Side-chain changes in a minibinder against a DUF1902 protein

The surface covered on this target, a DUF1902 domain-containing protein from Devosiaceae, is one face of a helix, the glutamate-rich loop leading into it and the tip of the N-terminus. Leucines and an alanine form a nonpolar patch among charged side chains, and an 86-residue minibinder lays its four-stranded sheet across it. All structures and binding outcomes here are computed predictions, not laboratory measurements.

Target sequence: MSHFRTFTGDEPAGTIIVRLVSGEDGPRAFIRQVSDPSDEAEESIEQSEQLAVEEALALARNKAANIEGGAEIVIDLGPEAEWDERWGRLA

Starting binder: GLSLKEKIERVMEIIEKLADKFDVEKVDIDVDDEYNLVLFEIEVLVENYDELREFIRQLRGLGVVAIIQITKKGDIYIHIIYFFVR

Structure prediction before any mutation:
Amino acid sequence: MSHFRTFTGDEPAGTIIVRLVSGEDGPRAFIRQVSDPSDEAEESIEQSEQLAVEEALALARNKAANIEGGAEIVIDLGPEAEWDERWGRLA
Amino acid sequence: GLSLKEKIERVMEIIEKLADKFDVEKVDIDVDDEYNLVLFEIEVLVENYDELREFIRQLRGLGVVAIIQITKKGDIYIHIIYFFVR
């Protein structure tokens, strides 16, 4: 079972943030990564459809695993979004 | 409907066909057993967006195209396409 923590707004560079929103057909999610201003590579321009929550979480885990040293995944709950414990534990 | 294995095989056939037309730098497949889905990551060098649009259209016929990221390394633009199969 995956464990995630809640977004605080002070996340270090490299942190992967999954923002949950309440969509017309149920919960949806966006994924982004906190920029590292010292990185020579320019940051990607995210052009995405809203994801199902499990798709966003799977992508976040994949991105975190591909970062040297690993990266933390944090959850940013939108105003009307609710966490579903089937997705894992949120602290 | 198609099994997950059959869906993956169909996706691979489309990717292989399109790799003959595009400069595909990477194809990565990640199975997520917790959420019961397969994630594809494809990195492409794109100089013609009409061709990329056609590529995306074919992938959408098989599943959801979730994210297109554009990463610039020096003077090169790399398009990273993620999509999911379940």
């Amino acid at each position: 079972m995956s464990h995630f923590r809640t977004f605080t707004g002070d996340e270090p560079a490299g942190t992967i943030i999954v923002r949950l929103v309440s969509g017309e057909d149920g919960p949806r999610a966006f994924i982004r990564q906190v920029s590292d201003p010292s990185d020579e590579a320019e940051e990607s321009i995210e052009q995405s459809e809203q994801l199902a929550v499990e798709e966003a979480l799977a992508l976040a885990r994949n991105k975190a695993a591909n970062i040297e040293g690993g990266a933390e995944i944090v959850i940013d709950l939108g105003p009307e979004a609710e966490w579903d414990e089937r997705w894992g534990r949120l602290a | 409907g198609l099994s997950l294995k059959e869906k993956i095989e169909r996706v691979m056939e489309i990717i292989e066909k399109l790799a003959d037309k595009f400069d595909v730098e990477k194809v990565d497949i990640d199975v997520d057993d917790e959420y019961n889905l397969v994630l594809f990551e494809i990195e492409v060098l794109v100089e013609n967006y009409d061709e990329l649009r056609e590529f995306i259209r074919q992938l959408r016929g098989l599943g959801v195209v979730a994210i297109i990221q554009i990463t610039k390394k020096g003077d090169i633009y790399i398009h990273i396409i993620y999509f999911f199969v379940r």

At the outset, the binder's Leu37, Leu39, Ile67, Tyr82 and Phe84 cover the patch around target Leu51, Ala58 and Leu59, with salt bridges at the edges. Each mutant is made from the best design so far, and every change is in the binder.

The first mutant is D30N+V65A. Asp30 hydrogen-bonds to target Asn62, and Val65 grazes target Glu49. Predicted affinity increases relative to the starting design, and both changes are kept. Asn30 only brushes Asn62, Ala65 still grazes Glu49, and binder Gln69 leaves target Ser44. These contacts don't explain the gain, though shedding a negative charge may help against so acidic a target.

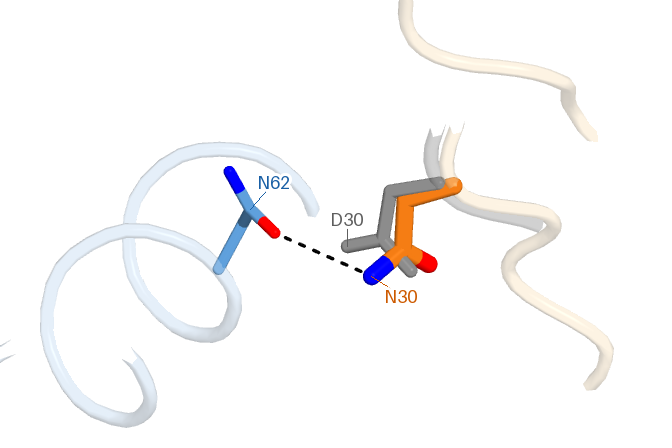
D30N beside target Asn62, with the old side chain in gray, the new one in orange and the target's residues in blue. These views use one predicted model apiece and draw its polar contacts as dashes; the text counts only contacts that most of the models share.

Next is A65V+A66E+F84V. The two alanines lightly touch the target's loop, while Phe84 rests on target Leu51, Glu55 and Leu59. In the model, this binder holds on far less tightly, so it is dropped. Val65 has no lasting contact, and Val84 reaches only Glu55. Glu66 hydrogen-bonds to target Ser48 but sits close to target Glu49. Uncovered leucines and charge repulsion could both contribute.

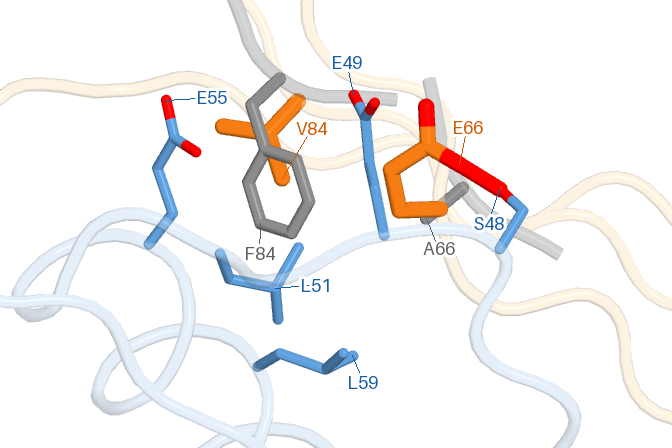
A66E+F84V with target Ser48, Glu49, Leu51, Glu55 and Leu59.

N30L+D32Y+F84S replaces Asn30, beside target Asn62; Asp32, which lies on target Ala58 and pairs with target Arg61; and the ring over the leucines. The prediction: a far worse binder, also dropped. It cannot be placed reliably on the target, so there are no new contacts to read. Giving up a salt bridge and a large nonpolar side chain together is a plausible cause.

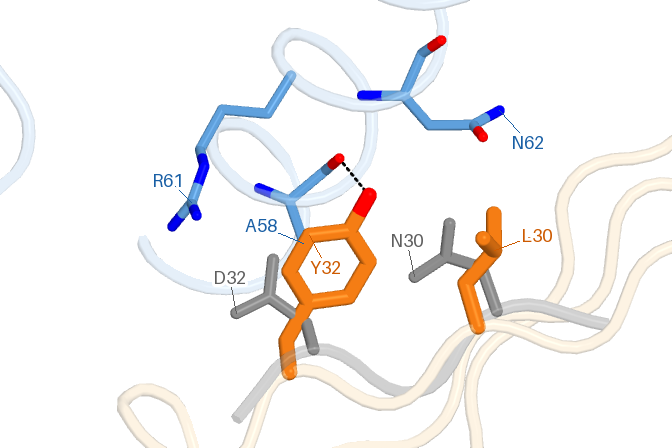
N30L+D32Y with target Ala58, Arg61 and Asn62.

In Q69E+F83I, the outgoing Gln69 leans on target Ile45, while Phe83 has no regular target contact. Computed affinity rises over the best design so far, and both changes go forward. Glu69 forms a salt bridge with target Lys63, and Ile83 stays out of the interface. The charge pair is the obvious explanation, but an effect of Ile83 on the binder's own fold can't be excluded.

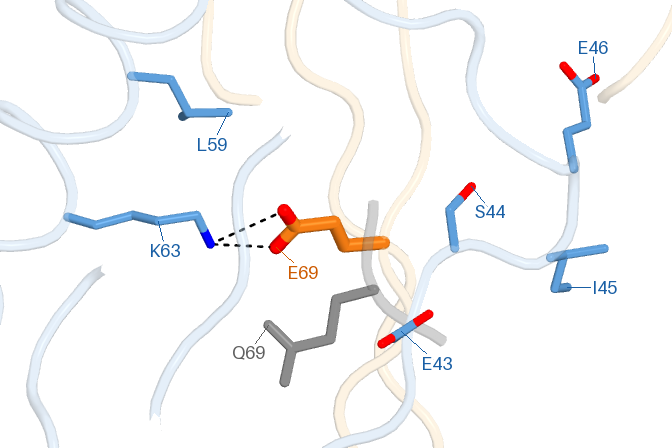
Q69E with target Ile45, Glu46, Leu59 and Lys63.

Y35Q+R60K+R86Y alters the rim. Tyr35 nestles among target Glu54, Leu57, Ala58, Arg61 and Trp87, hydrogen-bonding to the tryptophan's backbone. Arg60 skims target Glu49, and Arg86 pairs with target Glu55. The mutant is predicted to bind less tightly and is set aside. Gln35 keeps the hydrogen bond but stops packing against Arg61 and Trp87, and binder Glu34 loses its salt bridge to Arg61. Lys60 finds no partner, and Tyr86 offers Glu55 a hydrogen bond in place of a charge. Thinner packing and lost charge pairs probably share the blame.

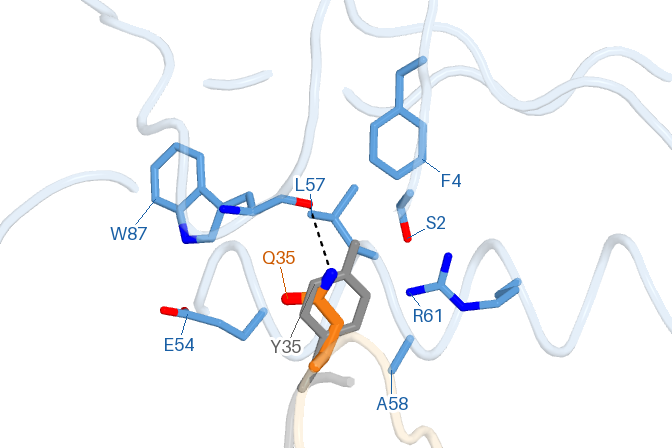
Y35Q with target Glu54, Leu57, Ala58, Arg61 and Trp87.

Y82E+F84W changes two rings that lie on target Leu59, with Phe84 also covering target Leu51 and Glu55. The computed result: a much worse binder, not kept. No dependable bound arrangement emerges. Glutamate is presumably a poor neighbour for leucine, and tryptophan may be too bulky, but the two effects can't be separated.

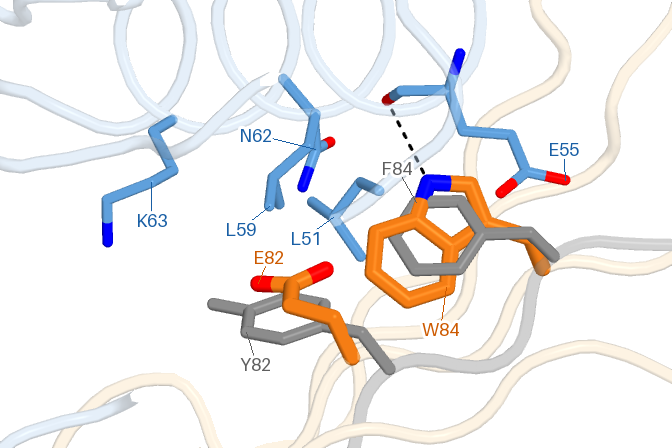
Y82E+F84W with target Leu51, Glu55, Leu59, Asn62 and Lys63.

Y49R+R53Y+I67S replaces two binder helix residues with no stable target contact, along with Ile67, which sits against target Leu51. Predicted affinity is maintained, and the best design so far stands. Arg49 pairs with target Glu46, which Tyr53 brushes, and binder Tyr82 gains a hydrogen bond to target Lys63. Ser67 only skims the loop. Either the new polar contacts offset the lost packing, or Ile67 contributes little.

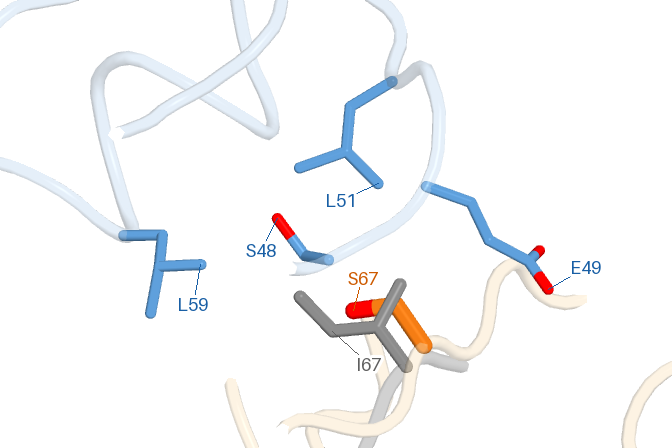
I67S with target Ser48, Glu49, Leu51 and Leu59.

E69Q+T71D takes out Glu69, the partner of target Lys63, and Thr71, which just reaches target Glu42. As modelled, the binder holds about as tightly, and neither change is adopted. Gln69 and binder Tyr82 both hydrogen-bond to Lys63, while Asp71 lands near the like charge of target Glu43. Hydrogen bonds seem able to stand in for the salt bridge, which cautions against crediting the earlier gain to Glu69 alone.

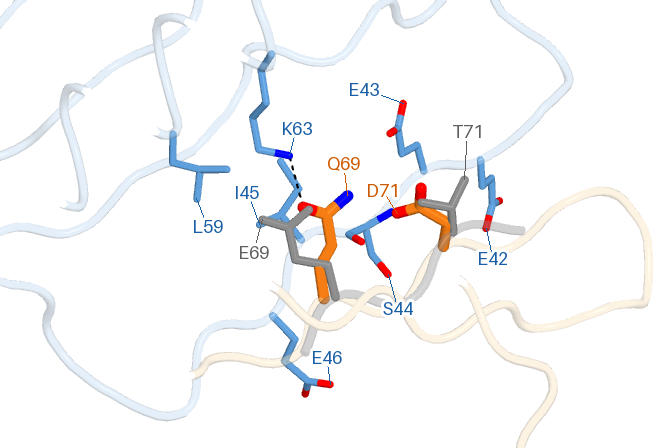
E69Q+T71D with target Glu42, Glu43, Ile45 and Lys63.

I68M+E69D changes the same lysine partner, together with Ile68, which grazes target Glu46. The prediction: essentially no change in binding, so Ile68 and Glu69 stay. Met68 makes no lasting contact. Asp69 still pairs with target Lys63 and also lies against Glu46, and binder Tyr82 again bonds to the lysine. The lysine's flexibility probably accommodates the shorter acid.

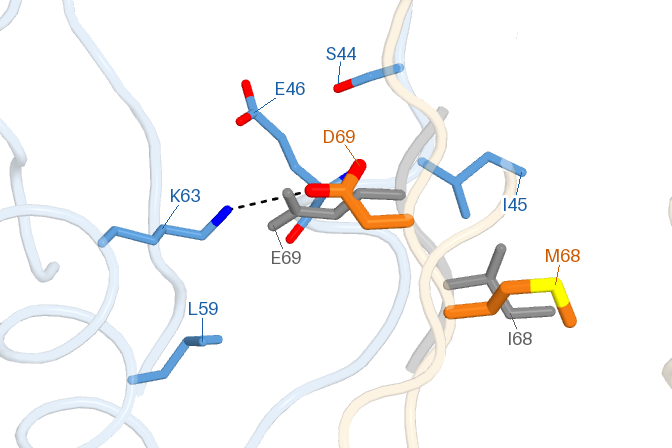
I68M+E69D with target Ser44, Ile45, Glu46, Leu59 and Lys63.

In I67L+F84R, both outgoing residues touch target Leu51, and Phe84 extends to target Glu55 and Leu59. Expected affinity falls sharply, and the mutant is discarded. The model finds no convincing way to seat it. Arginine could in principle pair with Glu55, but its charge is probably unwelcome between the leucines. The milder change at 67 may also contribute.

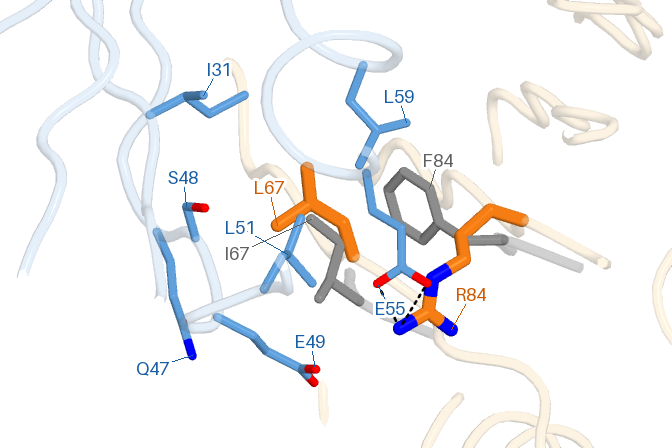
I67L+F84R with target Glu49, Leu51, Glu55 and Leu59.

A65G+I68Y+F84Y adds a hydroxyl to the ring over the leucines and replaces Ala65 and Ile68, which brush target Glu55 and Glu46 respectively. This binder is predicted to bind far less tightly and goes no further. Gly65 has no regular contact, and Tyr68 only skims the loop. Tyr84 keeps Glu55 but loses both leucines, and binder Arg86 switches from Glu55 to target Glu54. The hydroxyl may be hard to bury, although glycine could also weaken the binder's strand.

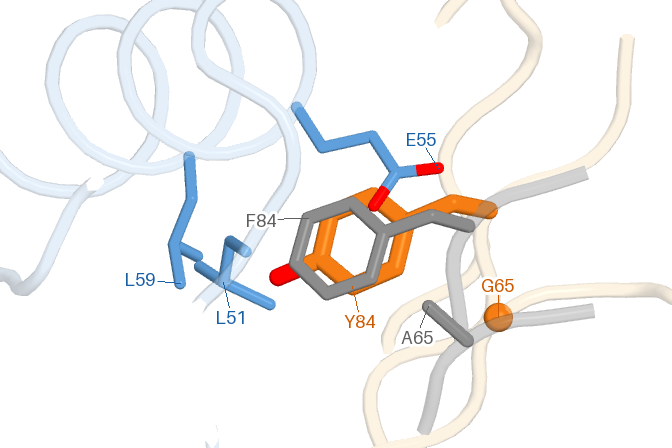
A65G+F84Y with target Leu51, Glu55 and Leu59.

K72S+R86K involves Lys72, which at this stage has no consistent partner, and Arg86, which lies along target Glu55 and pairs with it. The modelled outcome: about the same binding, with neither change retained. Ser72 grazes target Glu42, and Lys86 pairs with target Glu54 instead. A positive charge near either glutamate may be enough.

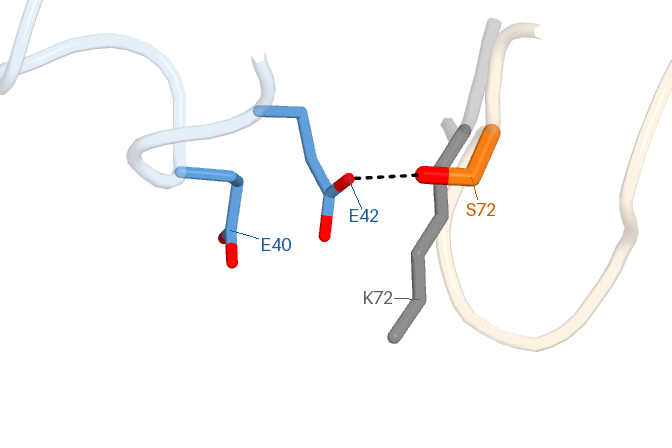
K72S with target Glu40 and Glu42.

In L37I+R53Y+T71I, the old Leu37 rests on target Glu55 and Ala58, Arg53 has no settled contact, and Thr71 brushes target Glu42. Predicted affinity increases, and all three changes join the best design so far. Ile37 keeps the leucine's contacts and adds target Glu54, with which binder Arg86 now also pairs. Tyr53 grazes target Glu49, and Ile71 skims target Glu42 to Ser44. Isoleucine suits a strand and may fit the helix better at 37, but no single change can claim the gain.

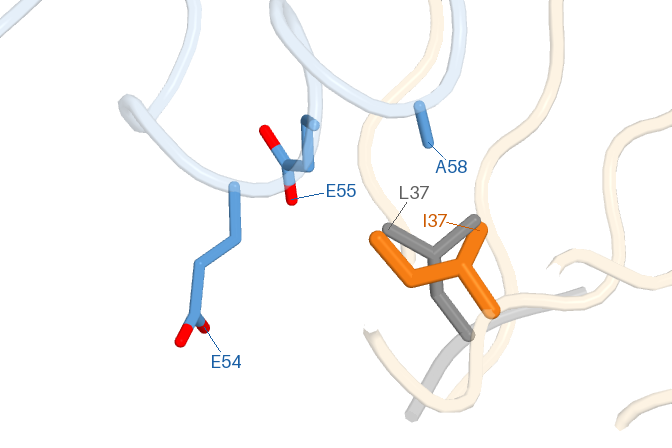
L37I with target Glu54, Glu55 and Ala58.

D32E+F84T lengthens the acid that meets target Ala58 and Arg61, and replaces the ring on target Leu51, Glu55 and Leu59. In the model, binding is much weaker, and the mutant is dropped. Glu32 preserves the aspartate's contacts. Thr84 hydrogen-bonds to Glu55 but leaves both leucines, and binder Glu41 gains a hydrogen bond to target Asn62. Lost nonpolar packing is the likeliest cause, and the added hydrogen bonds apparently cannot repay it.

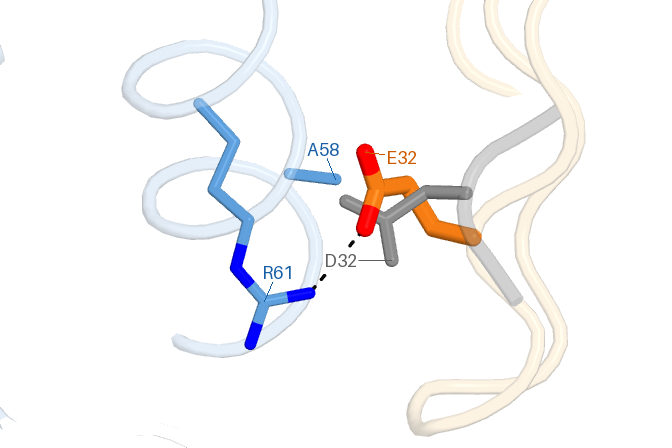
D32E with target Ala58 and Arg61.

With N30T+A66K+I67F, the outgoing Asn30 and Ala66 just reach target Asn62 and Glu49 respectively, and Ile67 lies on target Glu49 and Leu51. The prediction: no real change in binding, so nothing is carried forward. Thr30 still brushes Asn62, and Phe67 spreads over target Ile31, Gln47, Leu51 and Leu59. Lys66 pairs with Glu49 as binder Arg60 lets go of it, which looks like an even trade. Why the broader packing earns nothing is unclear.

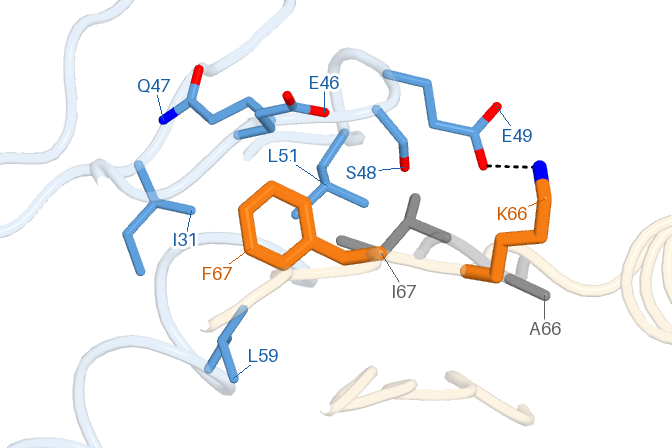
A66K+I67F with target Ile31, Gln47, Glu49, Leu51 and Leu59.

E34M+Y53H replaces Glu34, which touches target Met1 and Ser2 and hydrogen-bonds to the serine's backbone, and Tyr53, which grazes target Glu49. Computed affinity holds roughly level, and the best design so far is unchanged. Met34 touches only Met1, and His53 has no lasting contact. Chain ends are often mobile, so a hydrogen bond there may be worth little.

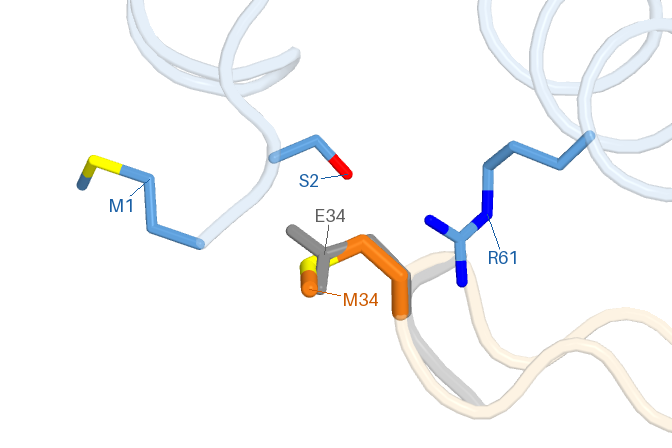
E34M with target Met1, Ser2 and Arg61.

The best design overall carries D30N+L37I+R53Y+V65A+Q69E+T71I+F83I. It is predicted to bind far better than the start, with a confidently modelled interface. Its third strand runs along the target's loop, with backbone hydrogen bonds from binder Ile70 and Lys72 to target Ile45 and Glu43, while binder Lys73 pairs with target Glu42.

Final binder: GLSLKEKIERVMEIIEKLADKFDVEKVDINVDDEYNIVLFEIEVLVENYDELYEFIRQLRGLGVAAIIEIIKKGDIYIHIIYIFVR

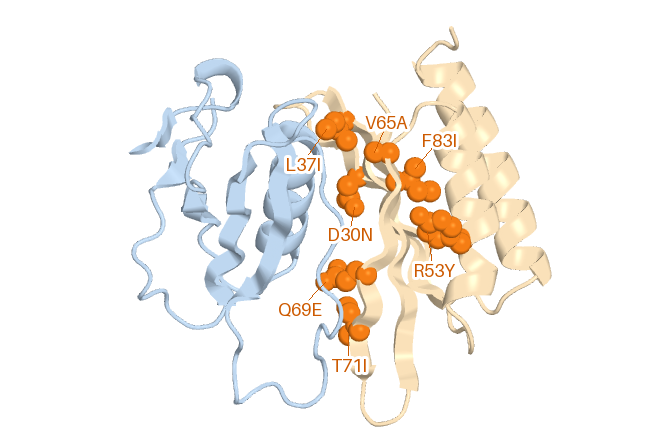
The whole final complex, with the target pale blue, the binder pale orange and the side chains that differ from the start as orange spheres.

Above all, the predictions favor phenylalanine at binder position 84, covering target Leu51 and Leu59, with binder Leu39 and Tyr82 alongside. Every mutant with valine, serine, threonine, arginine, tyrosine or tryptophan there is predicted to bind far worse. Each carries other changes too, so the case rests on the consistency of the pattern. Along the helix, the favored design has tyrosine at 35 reaching target Trp87 and an aliphatic residue at 37, isoleucine in the best combination.

Around that core, the predictions favor complementary polar groups: an acid at binder position 32 for target Arg61, an acid or amide at 69 for target Lys63, and a positive charge at 86 for target Glu54 or Glu55. Binder positions 34, 53, 67 and 72 look tolerant, and a small neutral polar residue serves at 30. An acid at 66, beside target Glu49, or at 82, over target Leu59, is suspect, though neither is tested alone. The main thing to avoid is uncovering the target's leucines, even in exchange for new hydrogen bonds.